A lone tyrosine sits among acidic side chains on a largely helical face of the target, an addiction module toxin of the RelE/StbE family. The binder set against that face is a nanobody (VHH) of 126 residues. All structures and binding outcomes here are computed predictions, not measurements.

Target sequence: MMELHWTTHAIQDREAIYDYIEANNPSAALALDELFAEKAARLINQPSLGRPGRVPGTREWVAHQNYILVYDVVGRSVRMLRILHAARQWPP

Starting binder: EVQLVESGGGLVQPGGSLRLSCAASGFIFSTYSMSWVRQAPGKGLEWIGRIMFTGRTKYNPSLKSLVTISRDNSKNTLYLQMNSLRAEDTATYYCARWKPGIGTSGTITVGDFAYWGQGTTVTVSS

In silico complex, binder last:
Amino acid sequence: MMELHWTTHAIQDREAIYDYIEANNPSAALALDELFAEKAARLINQPSLGRPGRVPGTREWVAHQNYILVYDVVGRSVRMLRILHAARQWPP
Amino acid sequence: EVQLVESGGGLVQPGGSLRLSCAASGFIFSTYSMSWVRQAPGKGLEWIGRIMFTGRTKYNPSLKSLVTISRDNSKNTLYLQMNSLRAEDTATYYCARWKPGIGTSGTITVGDFAYWGQGTTVTVSS
Repeated sequence: MMELHWTTHAIQDREAIYDYIEANNPSAALALDELFAEKAARLINQPSLGRPGRVPGTREWVAHQNYILVYDVVGRSVRMLRILHAARQWPP
Repeated sequence: EVQLVESGGGLVQPGGSLRLSCAASGFIFSTYSMSWVRQAPGKGLEWIGRIMFTGRTKYNPSLKSLVTISRDNSKNTLYLQMNSLRAEDTATYYCARWKPGIGTSGTITVGDFAYWGQGTTVTVSS
């Protein structure tokens, strides 16, 4: 069984996105945060849903119109590395 | 199967305290943010607050001084501590997960949540 891990950077991204949206729309922030959790959980069973990422060894999944989940698979773990806004340049 | 089961409700005197629990199963509890909501008899839903998967909390401003939300990810359990209870706090209390998506602003309704518990009833009475 694969495990799901959220790295420090992914946690920071998730919280920053939440705070940004919550400032104007608390219900939208909660709904989007739930979407990120649900999409990440799907990767446990379907780790190939993302395409090969711009950083070698990572995968990217456009799980929302405006957000990309960046992750890798190491051993039996799916590791959430970043949540990026779709237009954002990364890595910088 | 996602299950949320609230417990700890009952009769309490005004000024009293009560701790509610929500046992979660069927999902990776530690990765989800959770909410508490309540419904007084004959009233609409009232959002109490949410706790992020990291443990950060935010509360309905009108209830902020009366409630504390916590979680224990090792036990898959969400908690609501209530203090200085008043008659107007009489309600059925639910733990819930939001429906994933874009969301909309407005009044919280039943349709805003993907999963509910059956609720636990708190009665504040002399």

Numbering runs sequentially along each chain, without an antibody scheme. In the starting model, the binder's CDR2 meets that tyrosine, target Y18, and its acidic neighbours E15, D19 and E22. CDR1 reaches target W6, R14 and the helix around E34, while CDR3 lies along target S27 to L35. Every mutation is in the binder, and each trial is made from and compared with the best design so far.

Trial 1. What do K58G and G101A together do to binding?

Prediction: They impair it. Binder K58 packs against target E22 and forms a salt bridge with it, and glycine has no side chain to do either. In CDR3, A101 keeps the backbone hydrogen bond to target A31 but loses the one to L32. A new contact between binder W47 and target L30 does not make up the difference. Either mutation could be responsible, and the starting design stays.

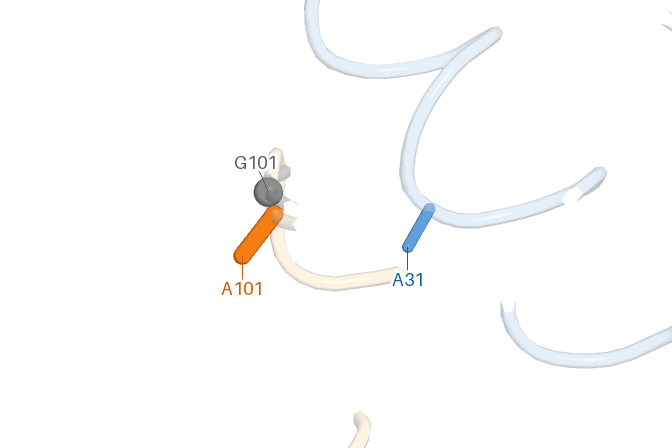
G101A beside target A31, with the old side chain in gray, the new one in orange and target residues in blue. Dashes in these pictures mark polar contacts in a single prediction; only those that persist from model to model count as bonds in the text.

Trial 2. Is the nanobody a worse binder after K58R and P100K?

Prediction: Yes, far worse. Binder R58 keeps the salt bridge to target E22 and adds one to D19. K100, however, gives up proline's packing against target E34 and L35, and binder G101 loses its backbone bonds to target A31 and L32. Binder W98 also slips off target S27. The losses cluster in CDR3, suggesting that the rigid proline helps shape this loop.

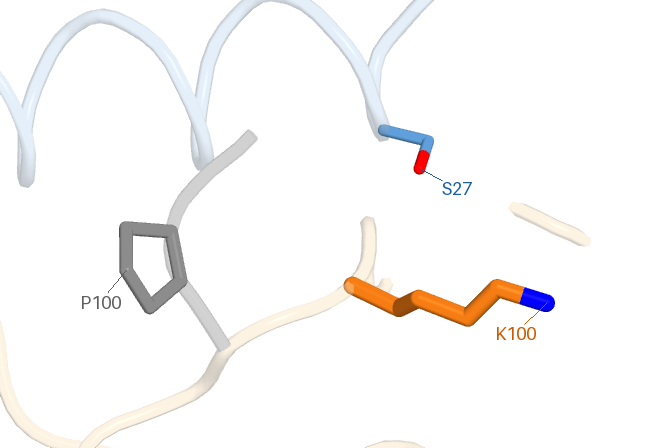
P100K with target S27, the old binder laid onto the new pose.

Trial 3. Does the W98Y, T104N variant weaken or strengthen the association?

Prediction: It strengthens it. Like tryptophan, Y98 in CDR3 rests against target S27 and L30, but it also reaches A31 and hydrogen-bonds to S27. Nearby, binder S105 gains a hydrogen bond to target S27 and binder I108 settles against target P26. Farther off, binder I28 meets target A41, while binder R50 leaves target L30. T104 only grazes target S27 and N104 has no lasting partner, so the tyrosine is the likelier contributor. Both mutations are carried forward.

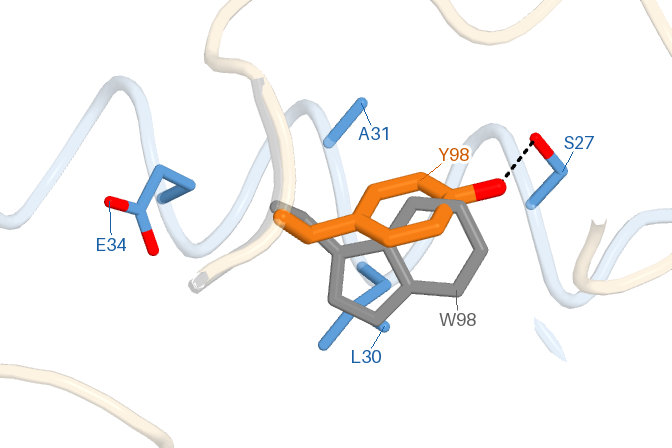
W98Y among target S27, L30, A31 and E34.

Trial 4. Would R50Q with P100R be expected to raise or lower binding?

Prediction: Lower it, and by a lot. In CDR2, Q50 still hydrogen-bonds to target Y18, but the shorter, neutral side chain loses arginine's packing on that ring and its salt bridge to E22. R100 merely brushes target E34 and E38, where proline fits against them and L35. The backbone bonds of binder G101 disappear, as does the hydrogen bond from binder Y98 to target S27. Both loops suffer, so the blame cannot be divided.

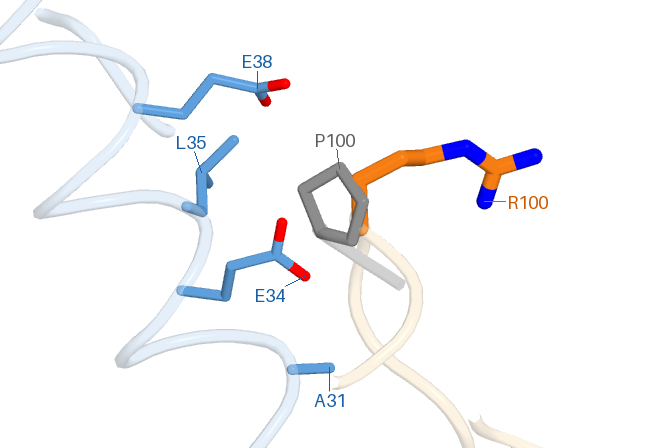
P100R beside target A31, E34, L35 and E38.

Trial 5. Would S35W and P100Q help or hurt the interaction?

Prediction: Hurt, badly. Locally, both look reasonable: W35 in CDR1 packs against target L30, which serine hardly reaches, and Q100 keeps proline's partners while adding a hydrogen bond to target E38. Yet binder Y98 and S105 both let go of target S27. The added bulk or the loss of proline's rigidity may shift CDR3, so it pays to look beyond the mutated residues.

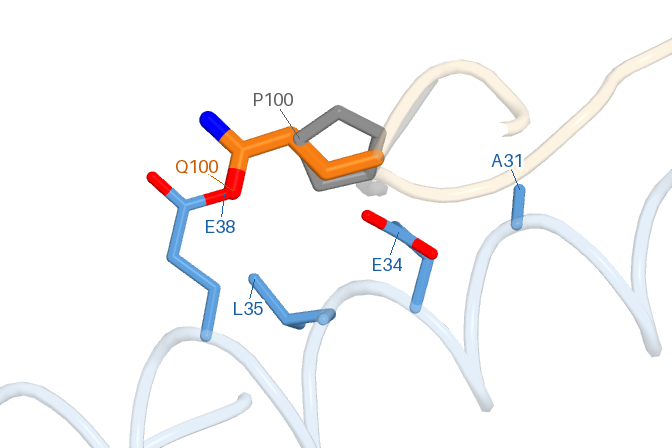
P100Q beside target A31, E34, L35 and E38.

Trial 6. True or false: T31F with F53Y would favor binding?

Prediction: False; binding stays about the same. F31 in CDR1 trades threonine's hydrogen bond to target W6 for packing against W6 and A41, keeping the contact with L4 and the backbone bond to R14. Y53 in CDR2 stays on target R14 but leaves I11. Binder I28 loses target A41, and binder S33 loses its hydrogen bond to target D33. Gains and losses appear to cancel, and neither mutation is kept.

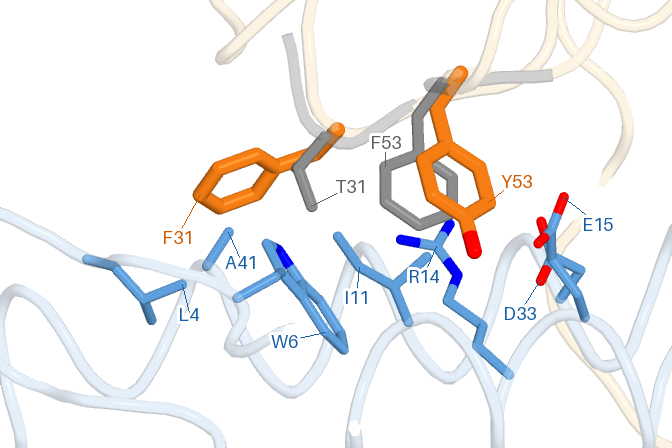
T31F and F53Y with target L4, W6, I11, R14, E15, D33 and A41.

Trial 7. What effect do R56K and Y98F have on binding?

Prediction: They weaken it. R56 in CDR2 spans target E15 and D19 with its broad guanidinium group, whereas lysine pairs only with D19. F98 preserves the ring's packing but has no hydroxyl, and the hydrogen bond to target S27 goes. So do the contacts that binder I28, S105 and I108 gained in trial 3. Each mutation is conservative, yet each removes a polar interaction.

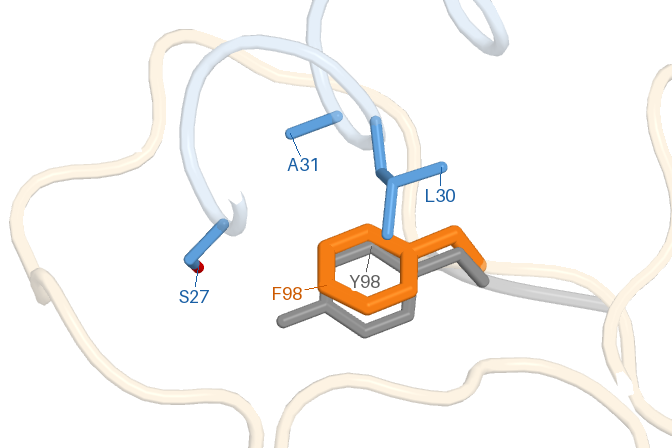
Y98F against target S27, L30 and A31.

Trial 8. Does the nanobody bind worse after R97I than the best design so far?

Prediction: No, about the same. R97 in CDR3 forms a salt bridge with target E34, which isoleucine scarcely reaches, and binder Y32 also comes off E34. In exchange, binder S33 gains a backbone hydrogen bond to E34, and binder T31 and F53 pack against target A37 and W6, respectively. This salt bridge seems replaceable, but with no net gain R97 stays.

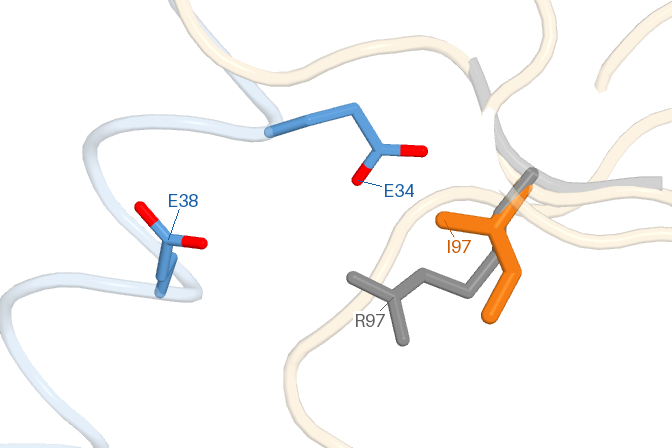
R97I near target E34 and E38.

Trial 9. Does Y98W weaken or strengthen the association?

Prediction: It weakens it. Tryptophan still lies against target S27 and L30, but the hydrogen bond to S27 and the packing on A31 vanish, along with the supporting contacts of binder I28, S105 and I108. Because N104 remains, this reversal isolates position 98 and shows that tyrosine is favored there, probably for its smaller ring and well-placed hydroxyl.

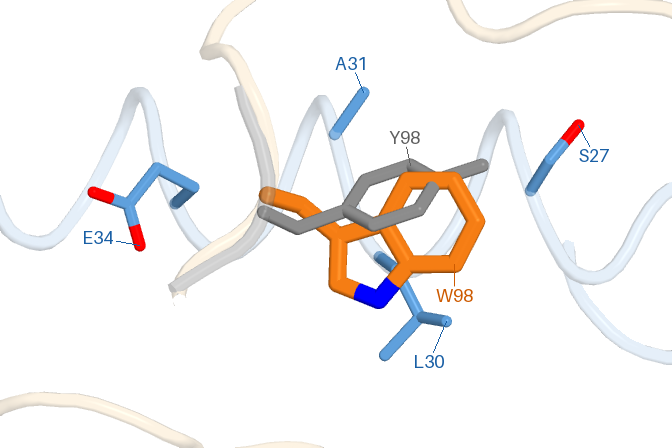
Y98W among target S27, L30, A31 and E34.

Trial 10. Should G103D raise or lower binding?

Prediction: Lower it, sharply. G103 in CDR3 skims target N25, S27, A28 and A31. With aspartate there, the binder cannot be placed reliably, so there are no new contacts to read. Plausibly there is no room for a charged side chain, or the loop needs a backbone bend that glycine adopts easily.

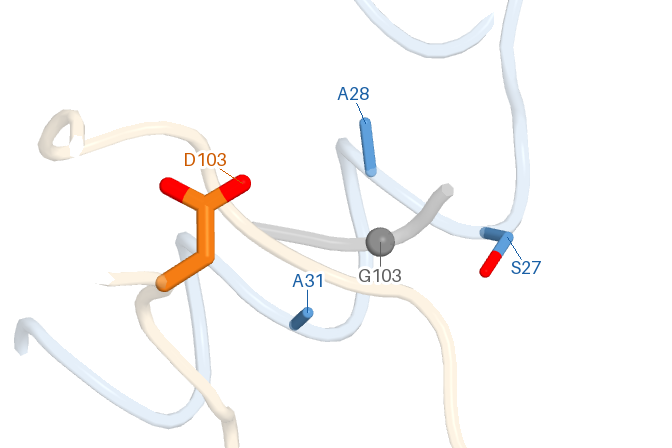
G103D near target S27, A28 and A31, the variant laid onto the earlier design's pose.

Trial 11. Would T54N and G106T help or hurt?

Prediction: Hurt, severely. N54 in CDR2 keeps the hydrogen bond to target E15 but loses threonine's packing against it. G106 in CDR3 lies lightly along target N24 to S27, whereas T106 finds no stable contact. Binder S105 loses its bond to target S27, and binder I28 leaves target A41. These modest changes do not fully explain so large a drop; altered loop shape may contribute.

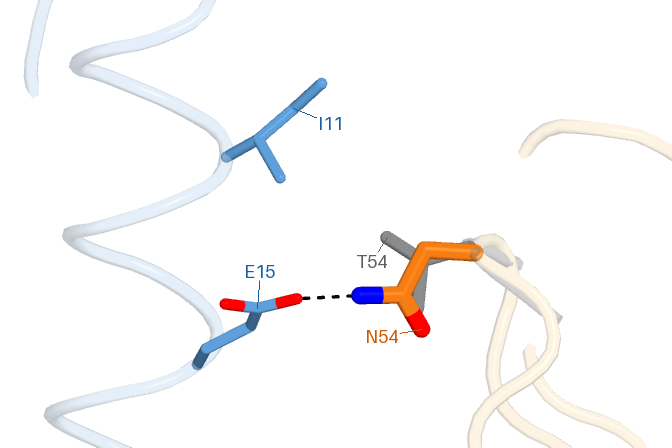
T54N beside target I11 and E15.

Trial 12. True or false: I102Q with G103E would favor binding?

Prediction: False; the pair strongly disfavors it. Q102 in CDR3 gains a hydrogen bond to target H64, which isoleucine only grazes, while E103 loses glycine's light touch on the target. The contacts alone do not account for the result. Since G103D is damaging by itself, another acidic side chain at that position is the natural suspect.

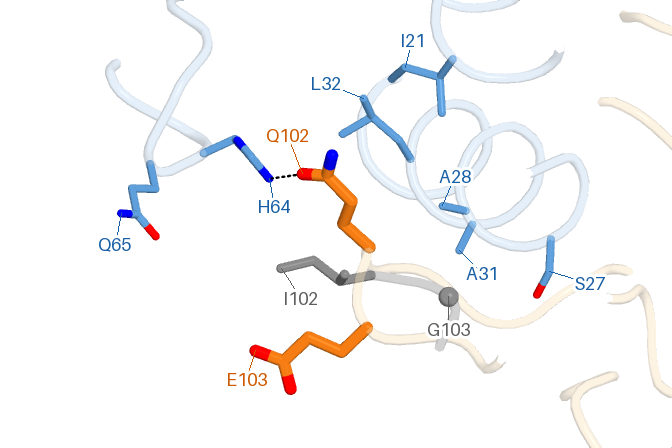
I102Q and G103E with target I21, S27, A28, A31, L32, H64 and Q65.

Trial 13. What do P100V and N104L do to binding?

Prediction: They greatly impair it. Binder P100 packs against target E34, L35 and E38, while N104 has no regular partner. The variant yields no trustworthy complex, so its contacts are unknown. Valine is nonpolar and close to proline in size, but lacks the ring that restrains the backbone. That may be the problem, although L104 could share the blame.

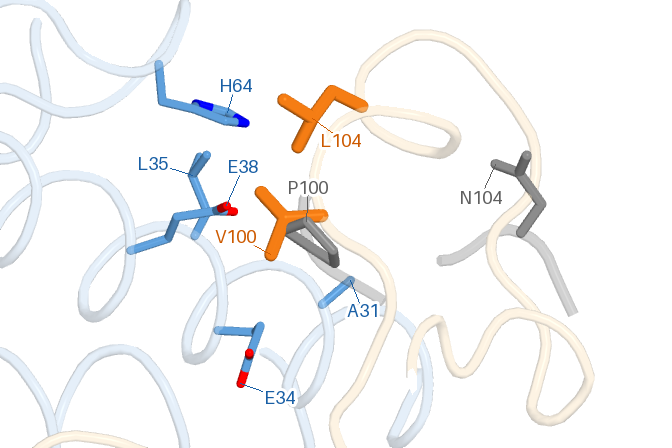
P100V and N104L with target A31, E34, L35, E38 and H64.

Trial 14. Is the nanobody a worse binder after G101S?

Prediction: Yes, much worse. Binder G101 hydrogen-bonds backbone to backbone with target A31 and L32, and with serine the model settles on no reliable arrangement. Such a close approach probably leaves little space for any side chain, which also fits the bond lost with alanine in trial 1.

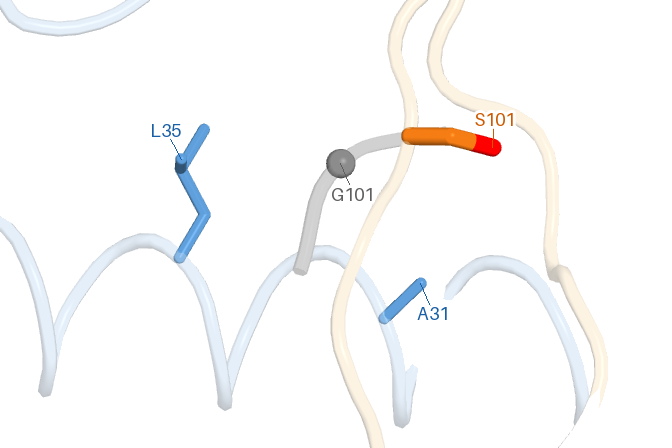
G101S near target A31 and L35, the variant laid onto the earlier design's pose.

Trial 15. Does M52R weaken or strengthen the association?

Prediction: It strengthens it. M52 in CDR2 simply packs against target Y18. Arginine's long side chain preserves that packing and adds salt bridges to target E15 and D33. These apparently outweigh the nearby positive charge of target R14, the lost hydrogen bonds from binder T31 and S33 to target W6 and D33, and the departure of binder I28 from target A41. M52R is carried forward.

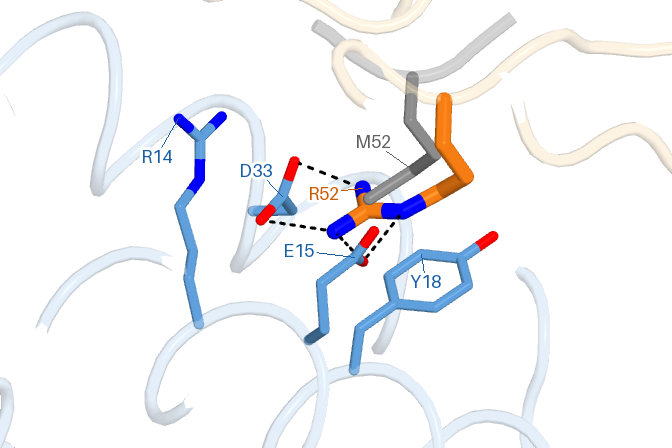
M52R among target R14, E15, Y18 and D33.

Trial 16. Would T31D with I102S be expected to raise or lower binding?

Prediction: Raise it. D31 in CDR1 keeps the backbone bond to target R14 and restores the hydrogen bond to W6, whose indole NH is a natural partner for a carboxylate. S102 in CDR3, like isoleucine, only brushes target H64. The visible gain is at position 31, but neither mutation is tried alone. Both are kept.

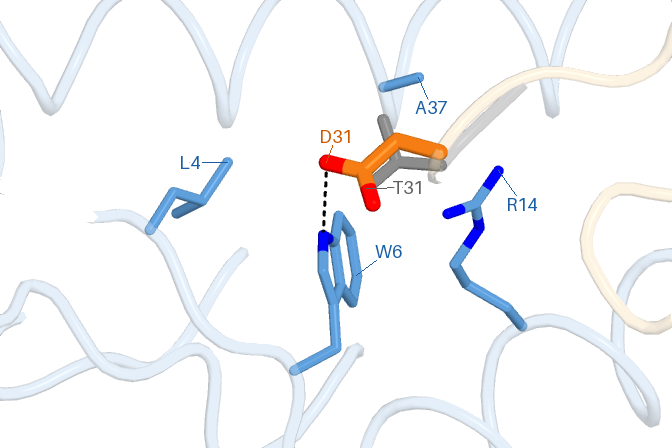
T31D beside target L4, W6, R14 and A37.

The best design overall comes from trial 16 and carries T31D, M52R, W98Y, I102S and T104N. Its interface is modelled with confidence, and it is predicted to bind far better than the starting design.

Final binder: EVQLVESGGGLVQPGGSLRLSCAASGFIFSDYSMSWVRQAPGKGLEWIGRIRFTGRTKYNPSLKSLVTISRDNSKNTLYLQMNSLRAEDTATYYCARYKPGSGNSGTITVGDFAYWGQGTTVTVSS

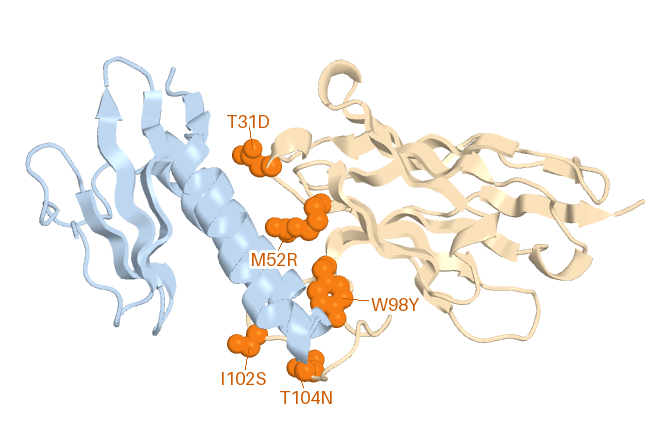
The whole final complex, with the target in pale blue, the binder in pale orange and the side chains that differ from the start as orange spheres.

Against this target, the predictions favor long, positively charged side chains in CDR2. Binder R50 and R52 pack on target Y18 and, with R56 and K58, pair with target E15, D19, E22 and D33. In CDR1, the favored design offers target W6 a hydrogen-bond acceptor at position 31, while aromatic binder residues Y32 and F53 lie against the neighbouring helices.

In CDR3, the predictions favor tyrosine at 98, where it both packs and bonds to target S27, with proline at 100 and glycine at 101 and 103. Position 97 tolerates isoleucine. The clearest things to avoid are side chains at 101 and acidic ones at 103. Replacing binder P100 or G106, or shortening the basic residues of CDR2, also looks unfavorable, although that evidence comes only from paired mutations.